A minibinder against a nucleoside 2-deoxyribosyltransferase

The binder covers a largely helical surface of nucleoside 2-deoxyribosyltransferase from the Parcubacteria group, where aromatic and aliphatic side chains lie beside a row of acidic ones.

Target sequence: MKKKKIFLICPVRGVKPEITEKIKKYAEKLEKRGYQVHLPIRDTKQDDPSGGINICDTNLEKIFEADEIQVWYQKESKGIHFDLGAAYMLIRILGYKKRVVFVNKDEFAQEIAEKNGKAFFQVLNFLDENS

The starting binder is a helical protein of 75 residues: LSPELLEEAKAFARTDPDLFDIPRFVKSLVEEHGLTNEQMVQLAMEIAKAAGSDADELKRRTEKKLAERRAARAQ

Co-folded model of the target and the binder:
């Protein structure tokens, strides 16, 4: 029986250890429920002699394979914004059906509400409507 | 984004990129110009809009690349 695959968009670099631990524990809860979770800080090889290209390609492949995309949003993380853009392109531009869940929605909702920001807030709004 | 970067994005979109090509191009411009996260996403959206004017073709190119990558990793 195939497990439902989840890709968890989360910050990897420059994250407080307490936040990293919360993210890992959250992923473990999902795995106990029977989900197959890809968590980049744990599961994507971070030693990348190509200057980050292999990391990006690996994450994109896993996002493409995932049934559900979950997001631990952090405004300062460049990597999550890259992954959010990929999810946007897969769902909005290419028409793939993927459920989106925002784990820390209160922080994300506040960012939208404070906007008049530009293209990026359009991405967040689209993905939020898909959750 | 500057008009110069927007023109680079349009030029890149005309090279028939796939979804793997777009992030690589965006990353290079972010590093060269020191773009903010918001600018990076805006750039990616502009490229995707231009390349996705034929969404079926973009999807076909992307799925072909994905299959090629999977075959290479199986070796």
């Amino acid at each position: 029986m195939k497990k439902k695959k989840i890709f968890l968009i989360c910050p990897v670099r420059g994250v407080k250890p307490e936040i990293t631990e919360k993210i890992k524990k959250y992923a473990e809860k999902l795995e106990k429920r029977g989900y197959q979770v890809h968590l980049p800080i744990r599961d994507t090889k971070q030693d990348d002699p190509s200057g980050g290209i292999n990391i990006c390609d690996t994450n994109l492949e896993k996002i493409f394979e995932a049934d559900e995309i979950q997001v631990w949003y952090q405004k300062e993380s460049k990597g999550i914004h890259f992954d959010l853009g990929a999810a946007y392109m897969l769902i909005r531009i290419l028409g793939y059906k993927k459920r989106v869940v925002f784990v820390n929605k209160d922080e994300f909702a506040q960012e939208i509400a404070e906007k008049n920001g530009k293209a990026f807030f359009q991405v967040l709004n689209f993905l939020d409507e898909n959750s | 984004l500057s008009p110069e970067l927007l023109e680079e994005a349009k030029a890149f979109a005309r090279t028939d990129p796939d979804l793997f090509d777009i992030p690589r191009f965006v990353k290079s411009l972010v590093e060269e110009h020191g773009l903010t996260n918001e600018q990076m996403v805006q750039l990616a959206m502009e490229i995707a809009k231009a390349a996705g004017s034929d969404a079926d073709e973009l999807k076909r190119r992307t799925e072909k690349k994905l299959a090629e990558r999977r075959a290479a990793r199986a070796q």

The structures and outcomes described here are computed predictions, and none has been checked by experiment. Each variant is made from, and compared with, the best design so far, called the template.

1. If the binder takes on Met40→Glu, its engagement with the target is predicted to be impaired. In helix 3, Met40 rests against the target's Lys78, His81 and Phe82. The variant cannot be placed reliably, but burying a carboxylate beside these rings probably costs more than the nearby lysine repays.

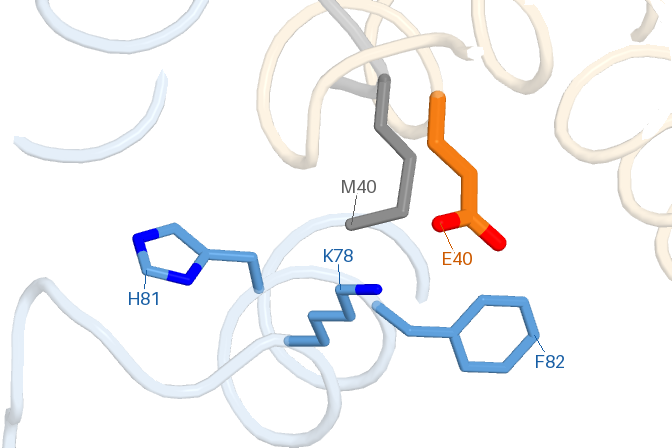
Met40→Glu, with the old side chain in gray, the new in orange, and target Lys78, His81 and Phe82 in blue. These views use one predicted model apiece and draw its polar contacts as dashes; a bond that most other predictions lack is treated as absent in the text.

2. Where Phe20→Val is made, the binder's computed affinity slips. From helix 2, the ring lies across target Asp57, Leu60 and Glu61. No dependable arrangement emerges with valine, which may be too short to cover this patch and is also less suited to a helix.

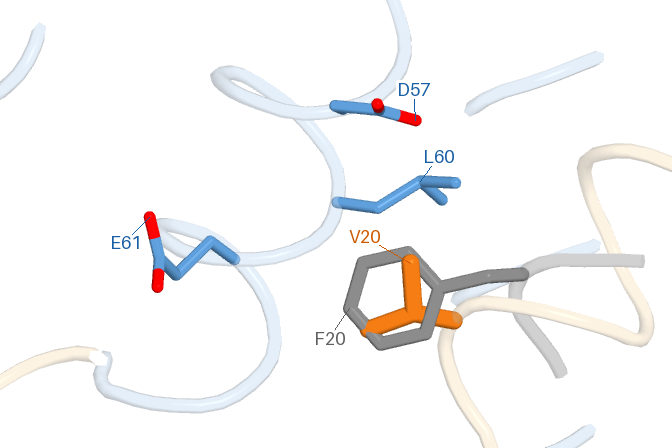
Phe20→Val beside target Asp57, Leu60 and Glu61.

3. Introduced into the template, Met45→Ile produces a large gain in predicted binding. This helix 3 position keeps target Tyr88 and gives up Val123, while binder Lys27 gains target Ile53. A compact, less flexible side chain may seat better, though the contacts alone do not explain so large an effect. The swap is kept.

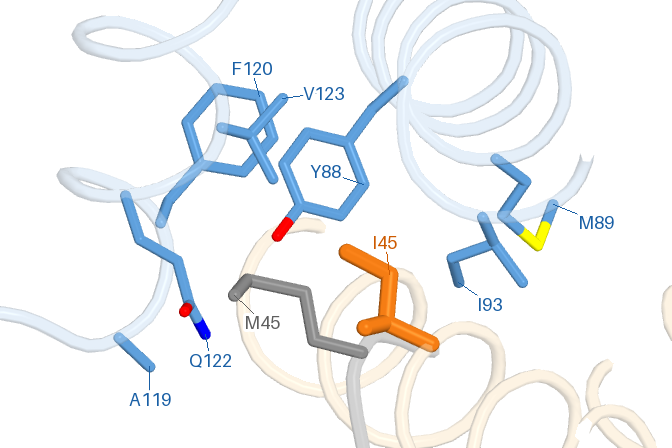
Met45→Ile among target Tyr88, Met89, Ile93 and Val123.

4. Under Lys59→Met and Arg69→Lys, both in helix 4, modelled affinity goes down sharply. In the template, Lys59 leans on target Tyr96, and Arg69 forms salt bridges with target Asp57 and Glu61. The variant's placement is uncertain. Lysine may span those acids less well than arginine's broad guanidinium group, but either swap could be responsible.

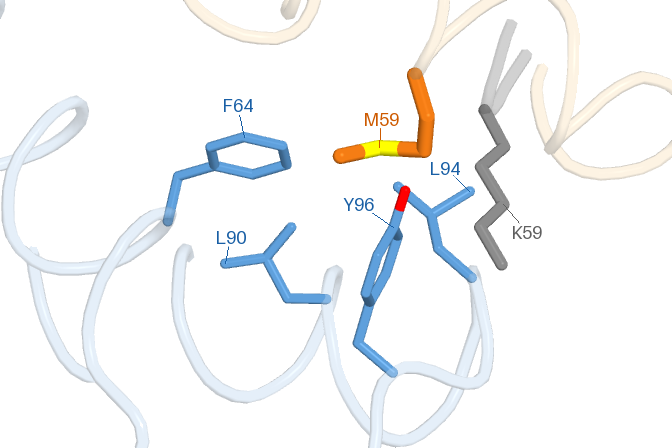
Lys59→Met near target Phe64, Leu94 and Tyr96.

5. If the binder takes on Leu19→Ala and Glu38→Leu, its engagement is expected to be severely impaired. Leu19, in helix 2, nestles among target Met89, Leu90 and Leu94. Glu38, in helix 3, touches target His81 and Phe120 and pairs with Lys115, although the target's like-charged Glu111 is close. The new contacts cannot be assigned, but lost nonpolar burial and a lost salt bridge are both plausible causes.

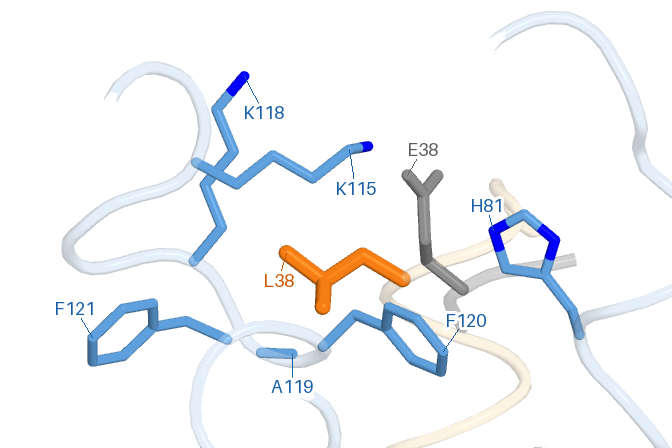
Glu38→Leu, overlaid on the template's pose, near target His81, Lys115 and Phe120.

6. Where Ala55→Arg is made, predicted affinity climbs. In helix 4, alanine only grazes target Ile93 and Leu94, whereas arginine settles against Leu94, presumably using the hydrocarbon part of its long side chain. Binder Lys59 also reaches that leucine, while binder Asn37 stops packing against target Lys78. This variant becomes the template.

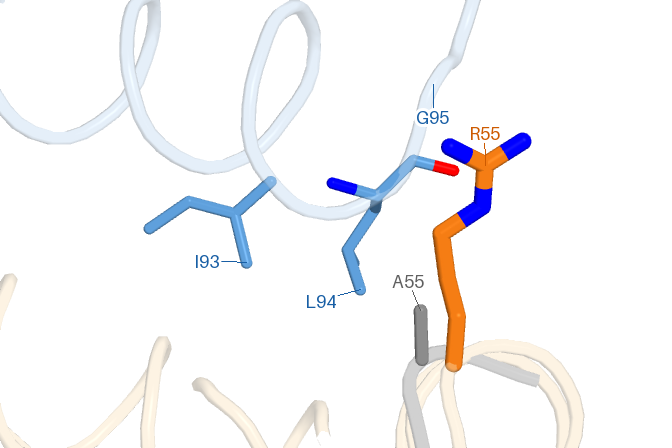
Ala55→Arg beside target Ile93, Leu94 and Gly95.

7. Introduced together, Pro23→Gln and Gly52→Ala produce a gain in modelled binding. In helix 2, position 23 keeps target Phe82 and trades Cys56 for Met89. In helix 3, the new alanine brushes target Ile93, where glycine had no steady partner. Binder Val26 and Lys27 gain target Phe82, Lys27 shifts from target Gly51 and Ile53 to the target's own Gly52, and binder Lys49 leaves target Ile93. Both swaps replace residues that tend to destabilize helices, so either may help, and both are carried forward.

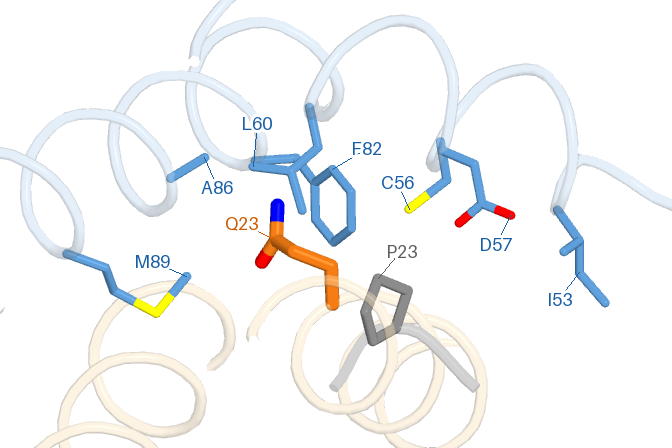
Pro23→Gln with target Cys56, Phe82 and Met89.

8. Under Phe20→His and Ile45→Tyr, computed affinity goes down steeply. His20 retains target Asp57 and Leu60 but loses Glu61, while Tyr45 keeps target Tyr88 and adds Ile93. A more polar ring at 20 or excess bulk at 45 could be at fault, and the pair cannot be separated here.

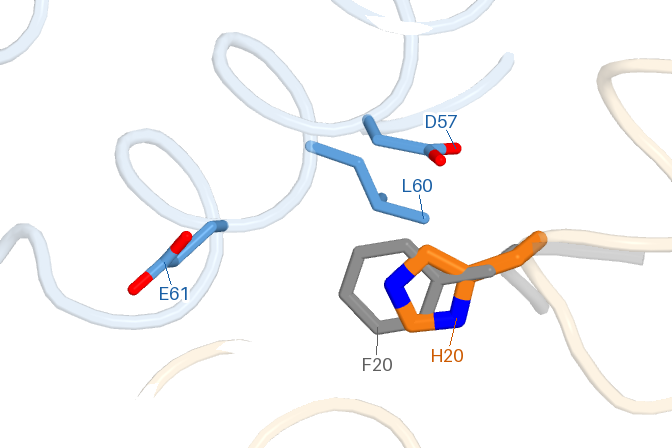
Phe20→His beside target Asp57, Leu60 and Glu61.

9. If the binder takes on Leu35→Gln and Glu38→Trp, its engagement is predicted to weaken. Loop residue 35 loses its backbone hydrogen bond to target Lys78. Glu38 rests on target Phe120, whereas tryptophan also reaches Val123, Leu124 and His81, hydrogen bonding to the last. Binder Gln42 gains target Ala119, but binder Val41 and Glu63 lose target Phe120 and Phe64, respectively. The new contacts apparently fail to repay those lost.

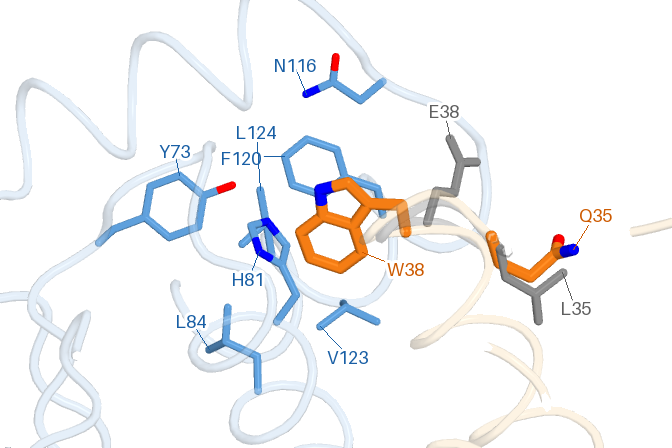
Glu38→Trp and Leu35→Gln, with target His81, Phe120, Val123 and Leu124.

10. Where Lys27→Met is made, predicted affinity is preserved. This helix 2 position keeps target Gly52 and exchanges Phe82 for Ile53 and Cys56, while binder Gln23 loses target Met89. The trade appears even, and the template retains lysine.

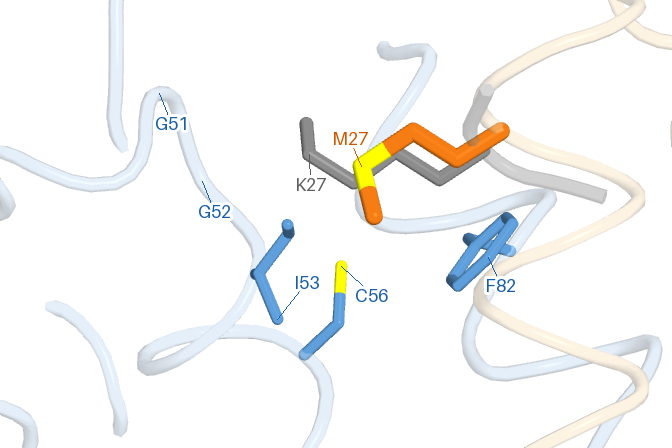
Lys27→Met among target Gly52, Ile53, Cys56 and Phe82.

11. Introduced into the template, Ala44→Gly and Leu66→Ile produce a gain in computed binding. In helix 3, position 44 gives up most of its contact with target Met89. In helix 4, isoleucine meets target Glu61 and Phe64 just as leucine does, and binder Arg69 gains packing against that glutamate. These small shifts do not clearly explain the gain. Both swaps are kept.

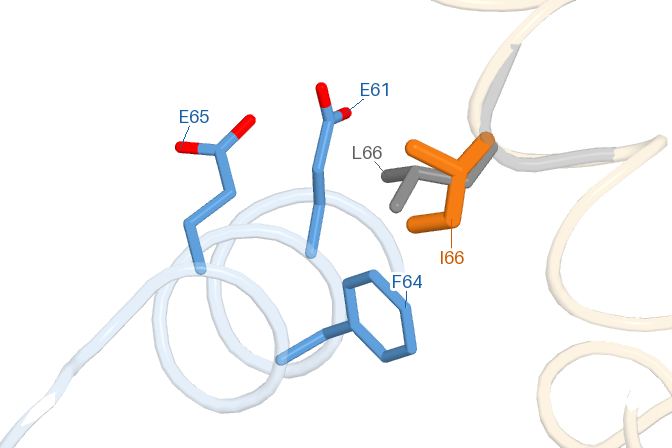
Leu66→Ile beside target Glu61, Phe64 and Glu65.

12. Under Gln42→Glu, modelled affinity holds steady. The glutamine in helix 3 has no lasting partner on the target, and glutamate's new contact with target Ala119 seems to add little. The swap is not kept.

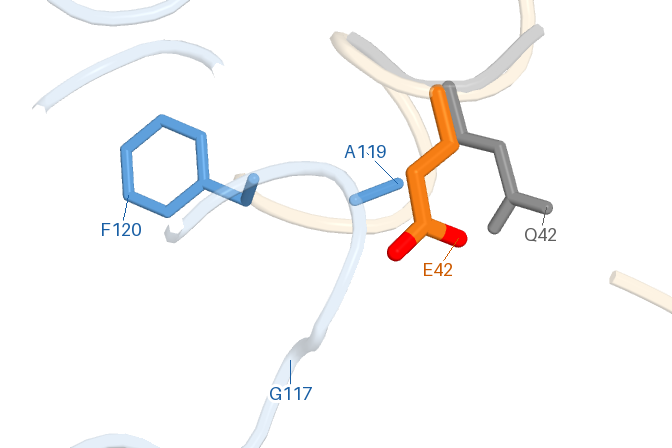
Gln42→Glu near target Gly117, Ala119 and Phe120.

13. If the binder takes on Ser2→Thr, its engagement is expected to be preserved. Neither residue makes steady target contact from this loop near the amino terminus, which probably explains the indifference. Serine stays.

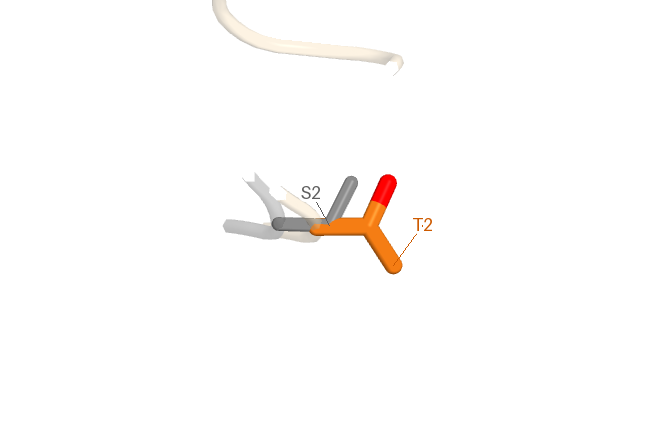
Ser2→Thr, with no target residue close enough to be drawn.

14. Where Lys27→Met is made again, now alongside Gly44 and Ile66, computed affinity is essentially unchanged. Methionine keeps target Gly52 and Phe82 and adds Ile53 and Cys56. However, binder Gln23 loses both target Met89 and a hydrogen bond to the backbone of target Phe82, and packing against target Lys78 passes from binder Val30 to Asn37. Gains and losses seem to cancel, and lysine remains.

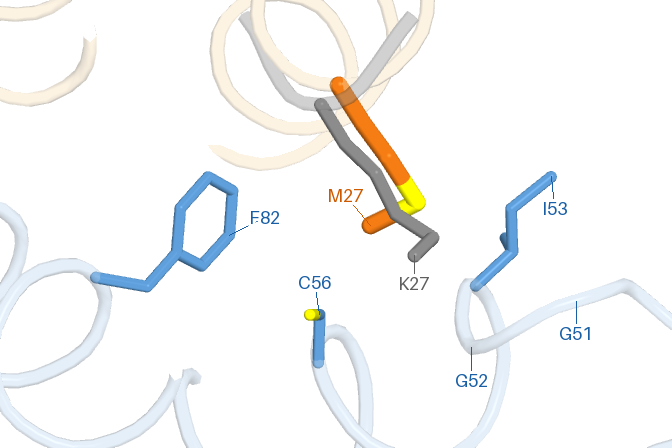
Lys27→Met with target Gly51, Gly52, Ile53, Cys56 and Phe82.

15. Introduced into the template, Arg24→Ile produces no net change in predicted binding. This helix 2 position keeps target Ile53 but loses its salt bridge to Asp57. New packing of both Ile24 and binder Lys27 against target Cys56 may compensate. The template keeps arginine.

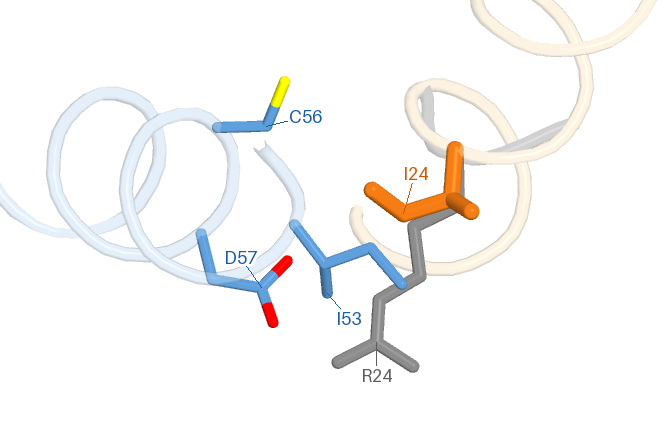
Arg24→Ile beside target Ile53, Cys56 and Asp57.

16. Under Lys27→Arg and Ile66→Pro, modelled affinity goes down by a wide margin. In the template, Lys27 meets target Gly52 and Phe82, and Ile66 meets target Glu61 and Phe64. The variant yields no trustworthy complex. Proline lacks a backbone amide hydrogen and could disrupt helix 4, although the arginine may also contribute.

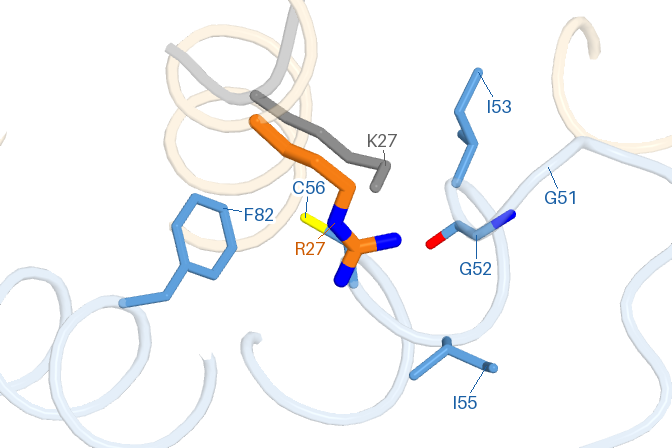
Lys27→Arg, overlaid on the template's pose, near target Gly52, Ile53 and Phe82.

The best design overall is variant 11, which is predicted to bind far better than the start. It carries Pro23→Gln, Ala44→Gly, Met45→Ile, Gly52→Ala, Ala55→Arg and Leu66→Ile.

Final sequence: LSPELLEEAKAFARTDPDLFDIQRFVKSLVEEHGLTNEQMVQLGIEIAKAAASDRDELKRRTEKKIAERRAARAQ

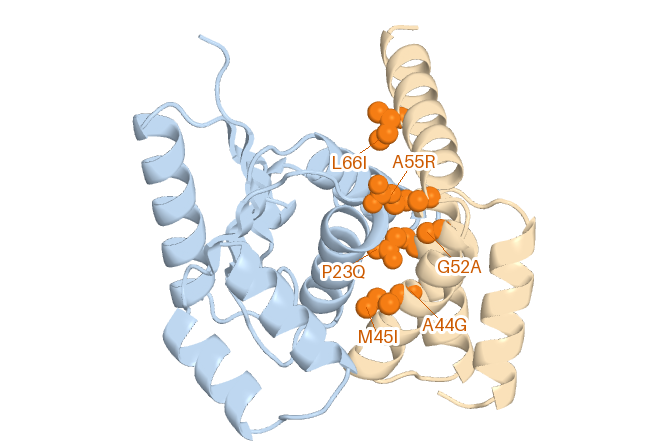
The final complex, with the target in pale blue, the binder in pale orange and the side chains that differ from the start as orange spheres.

The predictions favor a binder with a nonpolar center: Leu19 against target Met89, Leu90 and Leu94, Phe20 across target Leu60, Met40 on target His81 and Phe82, and a compact Ile45 on target Tyr88. They prefer arginine to alanine at 55, where it reaches target Leu94. Binder Gln23 with Ala52, and Gly44 with Ile66, are supported only as pairs. In the favored model, binder Arg69, Arg70 and Arg73 complement the target's acidic row of Asp57, Glu61 and Glu65, while binder Asn37 and the Leu35 backbone hydrogen bond to target Lys78.

Binder positions 2, 24, 27 and 42 tolerate the single swaps tried. The predictions argue against glutamate at 40 and valine at 20. Less certainly, because the swaps come in pairs, they also argue against trimming Leu19, placing bulky rings at 38 or 45, replacing Leu35, Lys59 or Arg69, and putting proline in helix 4.